Designing a minibinder against RNase P component 2

The target is RNase P component 2 from unclassified Candidatus Hadarchaeia, or possibly one domain of it: MRRKRRYIAFEFMGEASKREISWAINHVLHARKMEVDKTMLKLVLYDTDSRRGLLRCGHKQVNEVKAAMLSIKKIGGKEASFVILGVSGTVKAAKRKFLAPA

The starting binder has 77 residues: QEESEEEAELEAMYRKAKREAERLLRQVVNSKAKEIIQANLAAIERVYKTGDKKDFRENLRNAMYFFKRLMEKDKKQ

The two are predicted to dock like this:
């Protein structure tokens, strides 16, 4: 199986650190007992000022990971919401398409 | 023609959600909650204009749920 990477661009609504966001995503994927390749899963970027980030995952897992992110309603007991901006095959393309100022 | 109809449907969904969100914002007293709702609405607008539209329905449903949750908490203050 070829190990293709995908980058999910998102904006985060709520009060949480990069570490808390990463933990929440990993936790919900574990709880769902999904066969997610943890070596591919990484929160590559998160900027607290813009509330935008990039989550790397395997290409076969994109839809499951997006659904998991959207299912997270609270982090650290505080209300949370993810907005999925889009998906790309590279960090450069993701930044250009989804993280640039509109 | 089917793609044009889907785009029109998505625009209608976006406009309806925006009107509802703006109506809810007029009821919000807590300034932090208002700021978060405004930011979420701005993010939805960016997705609609420049993002991957295939996720738009789920994004919109999630955002409207989030608005409702924040409104419920605001009423208890």
């Amino acid at each position: 199986m070829r190990r293709k990477r995908r980058y999910i661009a998102f904006e985060f609504m709520g009060e949480a650190s990069k570490r808390e966001i990463s933990w929440a995503i990993n936790h919900v994927l574990h709880a769902r007992k999904m066969e997610v390749d943890k070596t591919m899963l990484k929160l590559v970027l998160y900027d607290t000022d813009s509330r935008r980030g990039l989550l790397r995952c395997g290409h076969k897992q994109v839809n499951e990971v997006k659904a998991a992110m959207l299912s997270i309603k609270k982090i650290g007991g505080k209300e949370a919401s993810f907005v999925i901006l889009g998906v790309s095959g590279t960090v450069k393309a993701a930044k250009r398409k989804f993280l640039a100022p509109a | 023609q089917e793609e044009s109809e889907e785009e029109a449907e998505l625009e209608a969904m976006y406009r309806k959600a925006k009107r509802e969100a703006e109506r809810l914002l007029r009821q919000v007293v807590n300034s932090k909650a208002k700021e978060i709702i405004q930011a979420n609405l701005a993010a939805i607008e960016r997705v609609y204009k420049t993002g991957d539209k295939k996720d738009f329905r789920e994004n919109l449903r999630n955002a409207m749920y989030f608005f409702k949750r924040l409104m419920e908490k605001d009423k208890k203050q």

All structures and binding effects here are computed predictions, so experiments might show something different.

1. Suppose someone makes the replacement N40H in the binder's second helix. Is that an upgrade for binding? Yes, it is predicted to be one. The asparagine rests against the target's M13. Histidine keeps that contact, reaches the target's V83 and hydrogen-bonds to its S81, although a backbone hydrogen bond between binder D52 and target L85 is lost. A ring with polar nitrogens plausibly suits this mix of greasy side chains and a hydroxyl. The variant becomes the template, the best design so far, on which the next round builds.

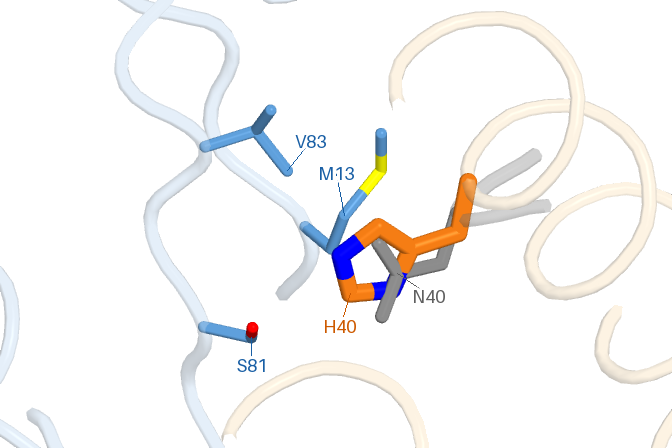
N40H beside target M13, S81 and V83, with the old side chain in gray, the new one in orange and the target's residues in blue. Only one of the repeated predictions is pictured each time, with dashes for its possible hydrogen bonds; the text counts only contacts that most of the models share.

2. If R46H is made in helix 2, does binding suffer? Yes, it is predicted to suffer badly. The arginine forms a salt bridge with the target's E11, despite lying near the target's positive R52. Histidine is shorter and usually uncharged, so it probably cannot maintain that bridge. The variant cannot be placed reliably on the target, however, so its contacts are unknown. The template keeps R46.

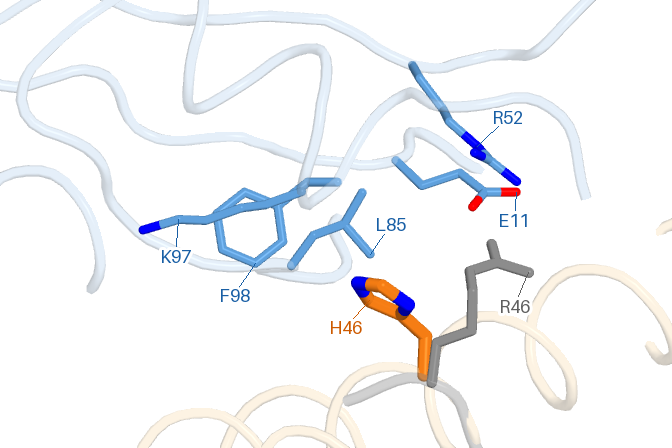
R46H, with the variant overlaid on the earlier design's pose, near target E11, R52 and L85.

3. Does A63K, in helix 3, favor binding or disfavor it? The prediction is that it strongly disfavors it. Alanine has no lasting contact with the target, whereas lysine hydrogen-bonds to target S81 and the F82 backbone and lies against V83. Meanwhile, binder H40 loses its bond to S81, and binder I44 loses contact with V83. The long, charged newcomer seems to intrude on a site its neighbors already serve. Alanine stays.

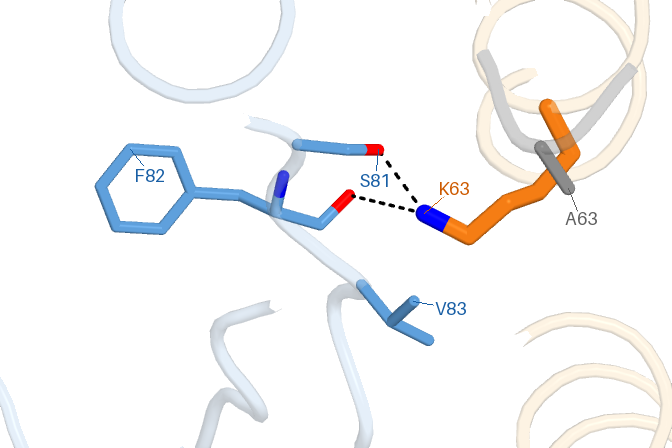
A63K with target S81, F82 and V83.

4. True or false: relative to the template, I36L+A39R favors binding? True, in the model. Both original helix 2 residues only graze the target, and L36 likewise just brushes target G14 and R51. R39 does more, forming a salt bridge with target E11, hydrogen-bonding to the S50 backbone and leaning on M13 and the like-charged R51. The arginine makes the more visible change, but neither replacement is tested alone, so the credit belongs to the pair. Both enter the template.

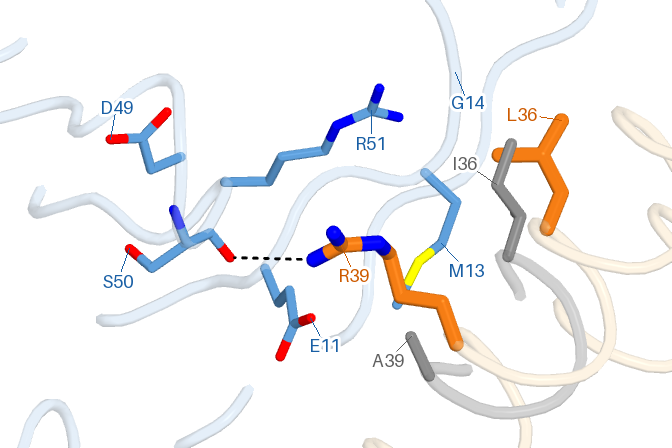
I36L+A39R among target E11, M13, G14, S50 and R51.

5. If the template acquires L36N+F66Y, which way does binding move? Downward, the model suggests. N36 gains a hydrogen bond to target R51, and Y66, in helix 3, covers the same target residues as phenylalanine: M13, E79, A80 and S81. Elsewhere, the salt bridge from binder K32 to target E15 disappears. That loss, or the cost of partly burying new polar groups, could explain the decline, but the two replacements cannot be judged separately. Neither is kept.

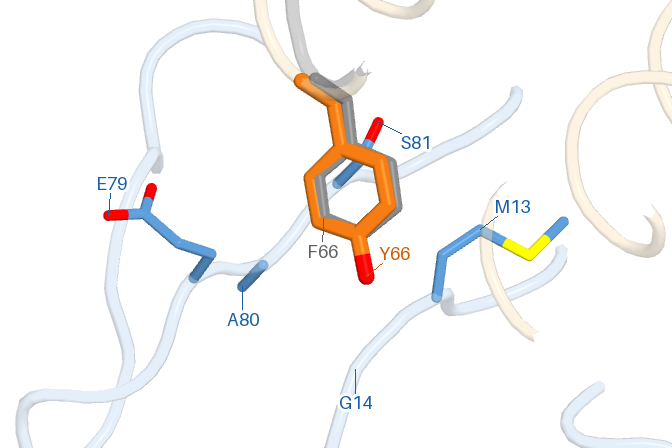
F66Y against target M13, E79, A80 and S81.

6. How does the R46M+R69H variant bind compared with the template? It is predicted to bind far more weakly. M46 settles against target R52 and L85 and removes the repulsion with R52, but gives up the salt bridge to E11. In helix 3, H69 similarly escapes the like charge of target K74, but trades a salt bridge with E79 for a glancing touch. Together, the bridges to these acidic residues appear to be worth more than the repulsions cost. Both arginines remain.

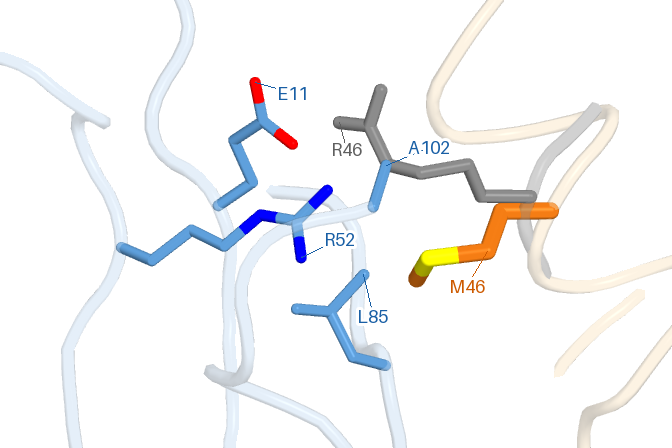
R46M near target E11, R52 and L85.

7. Suppose T50R is swapped in toward the end of helix 2. Is that an upgrade? No, the prediction is more of a wash. Threonine makes no consistent contact, while arginine reaches out to hydrogen-bond with the backbone of target L85 and lie against F98. The added contacts bring no evident benefit, perhaps because pinning down a long, flexible side chain has its own cost. The template retains T50.

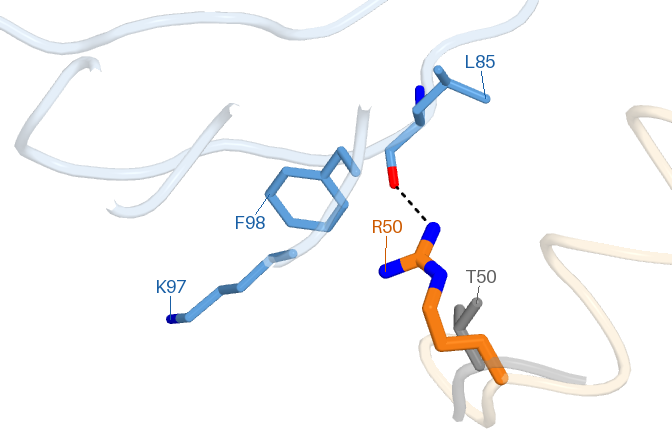
T50R with target L85, K97 and F98.

8. If R39D is made, does binding suffer? No, it is expected to hold steady. Reversing the charge removes the salt bridge to target E11 and the hydrogen bond to S50, but aspartate pairs with the target's R51 and still touches M13. Binder L36 also settles against target G14. With both an acidic and a basic target residue in reach, either charge can apparently find a partner here. R39 stays in the template.

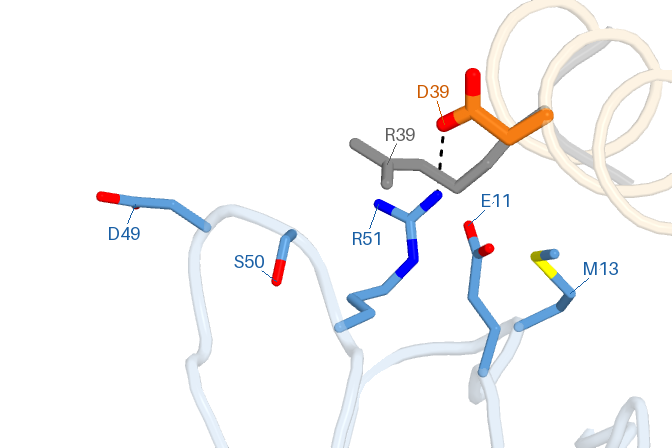
R39D among target E11, M13, S50 and R51.

9. Does D55S, early in helix 3, favor binding or disfavor it? It disfavors it heavily, according to the model. Aspartate lies against target K66 and I84 and forms a salt bridge with the lysine. Serine, shorter and neutral, is left with only faint contact with I84. The likely lesson is that this site needs both the reach and the negative charge to engage the target's K66. D55 is retained.

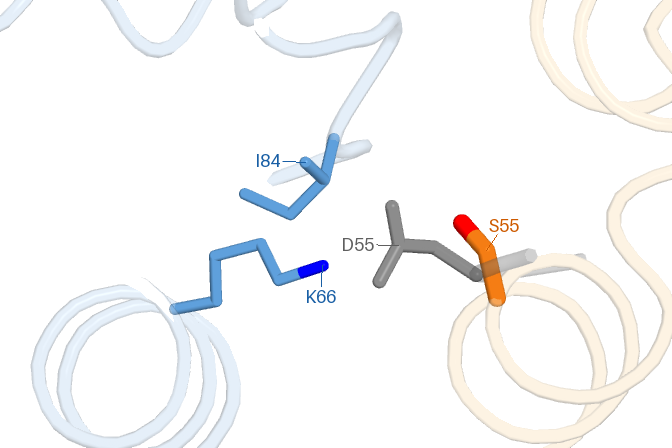
D55S beside target K66 and I84.

10. True or false: D52N, in the loop between helices 2 and 3, favors binding? False; computed binding is essentially unaffected. The aspartate only skims target L85, G86 and F98, and asparagine has no persistent contact, while binder E58 picks up a contact with target L70. Unlike binder D55, this aspartate has no salt bridge to the target, which may be why its charge is dispensable. The template is unchanged.

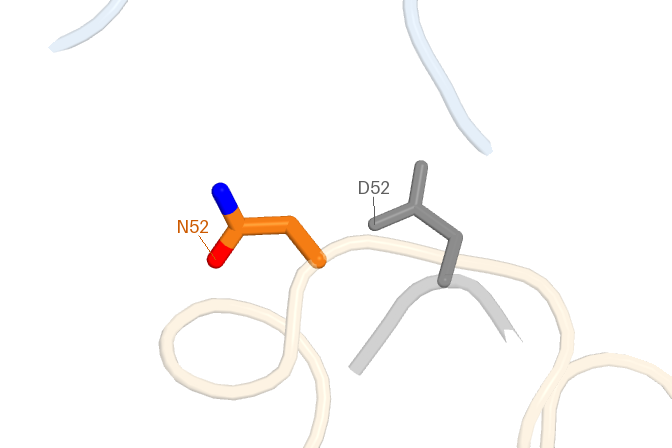
D52N, with the old binder overlaid on the new pose and no target residue near enough to draw.

11. Imagine the template acquires F66W. Which direction does binding take? Sharply downward, in the prediction. Tryptophan keeps the contacts with target E79, A80 and S81, adds a hydrogen bond to S81 and reaches the target's K73, but no longer touches M13. The larger ring probably fits this site poorly, and a new hydrogen bond need not repay the loss of hydrophobic packing against methionine. Phenylalanine stays.

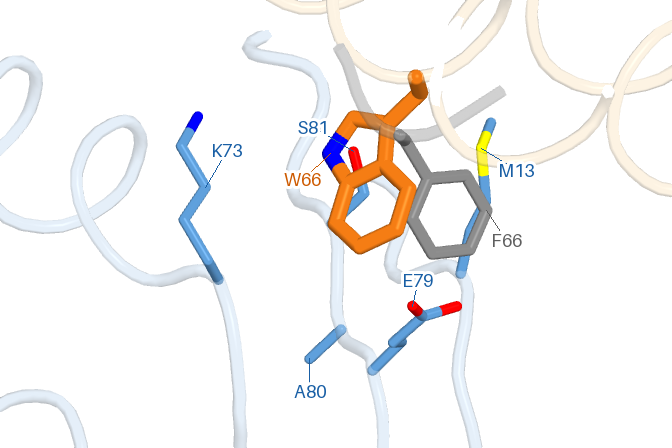
F66W with target M13, K73, E79, A80 and S81.

12. How does the A43M+V47G variant compare with the template? Its modelled binding is much weaker. In helix 2, M43 rests on target V83 as alanine does, while glycine gives up valine's contact with target L85. Other contacts shift too: binder H40 leaves target V83, binder F66 leaves target M13, and binder R46 loses its bridge to target E11, though binder E58 gains target L70. Extra bulk at 43, lost packing at 47 and glycine's tendency to loosen helices could each contribute. The pair is dropped.

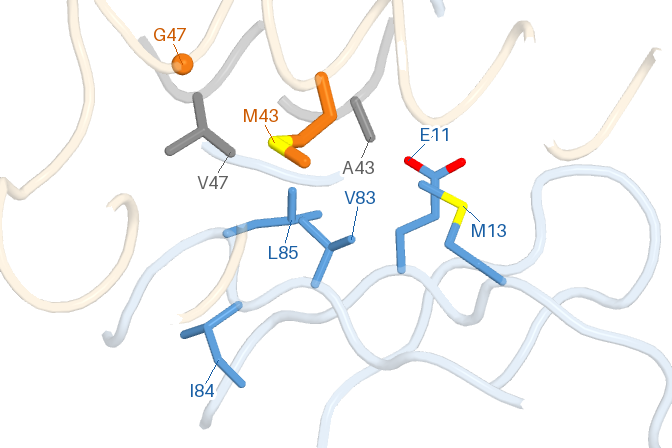
A43M+V47G facing target E11, M13, V83 and L85.

13. Suppose someone swaps in A43N alone. Is that an upgrade? No, it is a large predicted downgrade. Asparagine keeps alanine's contact with target V83, adds M13 and hydrogen-bonds to E11. However, binder R46 loses its salt bridge to that same E11, and binder D55 slips off target I84. The bridge vanishes in both variants with a larger residue at 43, suggesting that alanine is useful because it leaves room. A43 is kept.

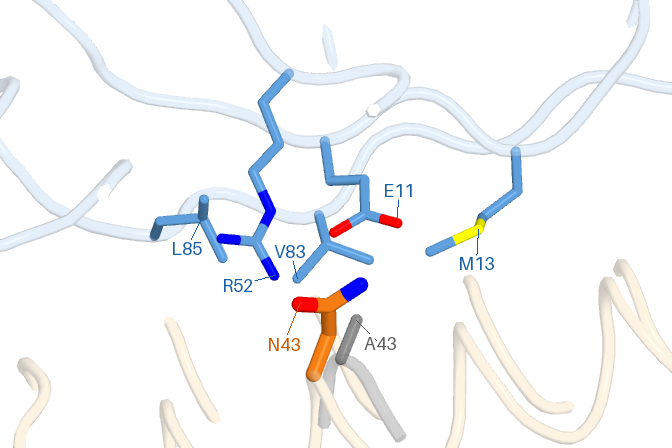
A43N near target E11, M13, R52 and V83.

14. If H40F is made, does binding suffer? Yes, the model says it does. Phenylalanine still covers target M13 and V83 and touches S81, and binder E58 gains contact with target L70. But an all-carbon ring cannot reproduce histidine's hydrogen bond to S81. The starting asparagine also lacks that bond, so histidine's advantage probably comes from combining it with ring packing. The template keeps H40.

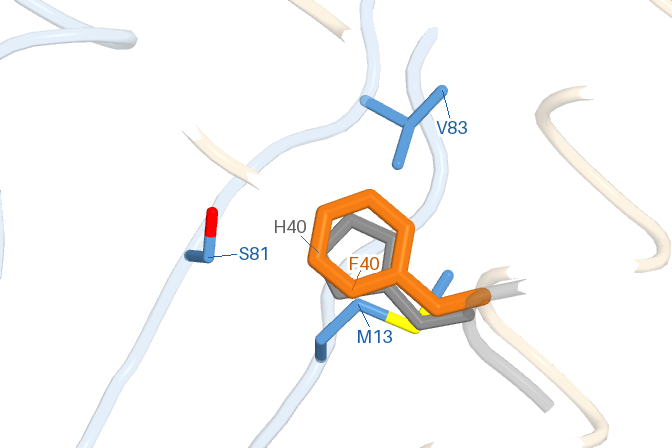
H40F against target M13, S81 and V83.

15. Does K73I, late in the binder's third helix, favor binding or disfavor it? It favors it, by prediction. In the template, this lysine hardly reaches target E79, whereas isoleucine packs against it. A hydrophobic residue beside glutamate may seem odd, but glutamate has a nonpolar stem that can offer a packing surface. Removing a positive charge in the vicinity of the target's K74 may also help. I73 joins the template.

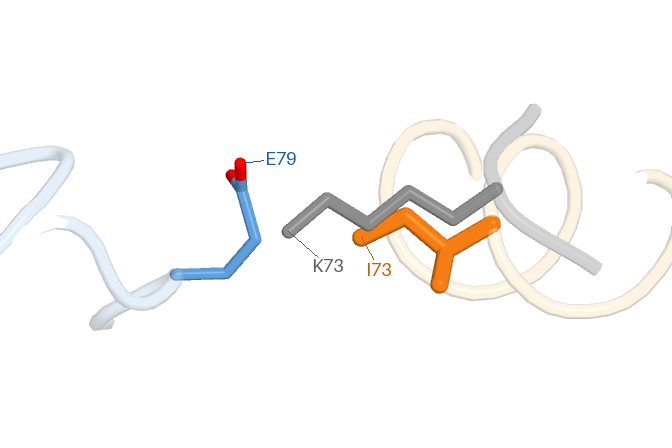
K73I beside target E79.

16. True or false: relative to this template, H40F+F66I favors binding? False; it is predicted to disfavor binding severely. F40 merely brushes target M13, without histidine's hold on S81 and V83. I66 keeps target E79, A80 and S81 but loses M13. Binder N62 also loses its hydrogen bond to the backbone of target F82, while binder E58 gains target L70. The two replacements together seem to leave M13 poorly covered, and neither is carried forward.

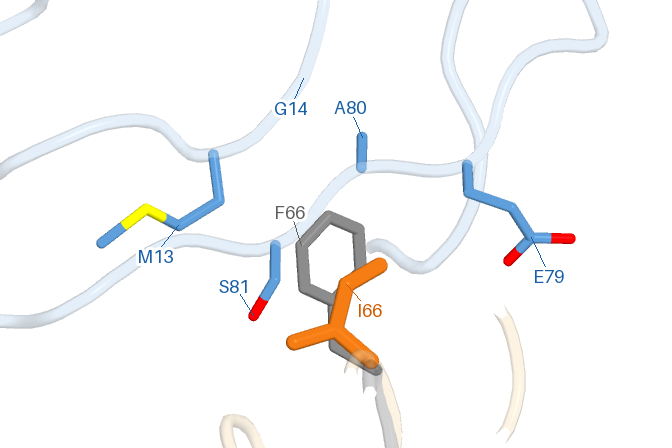
F66I with target M13, E79, A80 and S81.

17. If the template acquires E3L, where does binding go? Probably nowhere; the prediction stays flat. Position 3 lies in helix 1, and neither glutamate nor leucine makes lasting contact with the target. Exchanging a charge for a greasy side chain here presumably changes little that the target can sense. E3 remains.

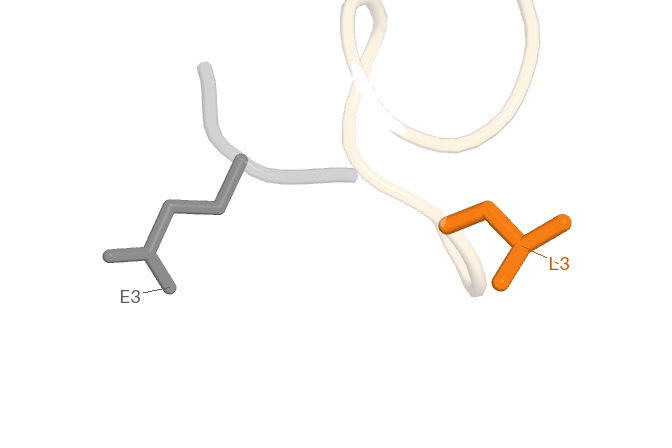
E3L, with the old binder overlaid on the new pose and no target residue close enough to show.

18. How does the K76A variant bind compared with the template? It is expected to bind about as well. This position sits at the tail of helix 3, where neither lysine nor alanine engages the target, so trimming the side chain has no apparent interaction to disturb. The template keeps K76.

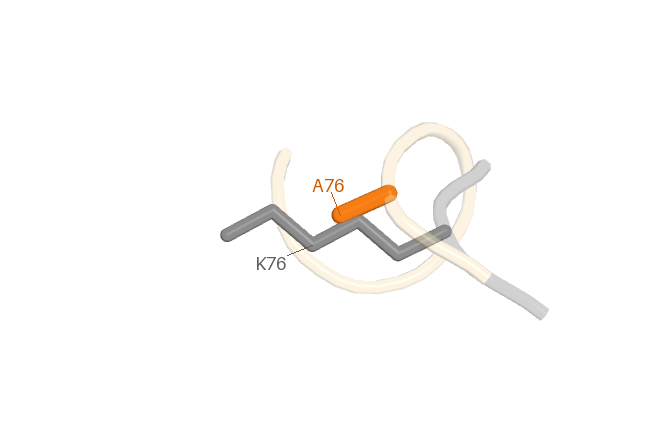
K76A, with no target residue within drawing range.

The best design overall carries I36L+A39R+N40H+K73I. It is predicted to bind far better than the starting design, and its interface is modelled with confidence.

Its sequence is: QEESEEEAELEAMYRKAKREAERLLRQVVNSKAKELIQRHLAAIERVYKTGDKKDFRENLRNAMYFFKRLMEIDKKQ

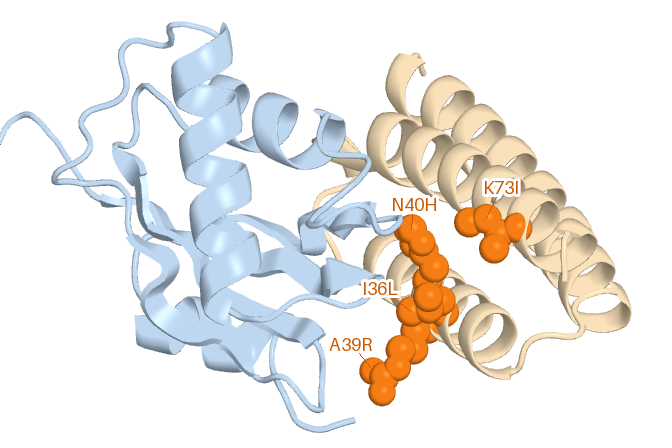
The whole final complex, with the target in pale blue, the binder in pale orange and the side chains that differ from the start as orange spheres.

The predictions favor a binder that lays helices 2 and 3 across the target's strands, covering M13, V83, I84 and L85. On the binder, position 40 does best with histidine, a ring that can also hydrogen-bond to target S81. Position 43 does best with a small alanine, and 66 with phenylalanine against target M13. Isoleucine at 73 adds packing on target E79. Binder V47 covers target L85, while binder N59 and N62 hydrogen-bond to the target's backbone, though none of these three is tested alone.

Around this center, the predictions favor matched charges: binder R46 with target E11 and binder D55 with target K66. Binder R69 with target E79 and binder K32 with target E15 have less direct support. Binder L36 and R39 help as a pair, but position 39 also accepts aspartate and is not among the steady contacts in the final model.

The changes to avoid are enlarging the binder's alanines at 43 and 63, exchanging its H40 or F66, and removing the charges at 46 and 55. The replacements tried at 3, 50, 52 and 76 make little predicted difference, and added contacts are a poor bargain when they displace the central packing or those key salt bridges.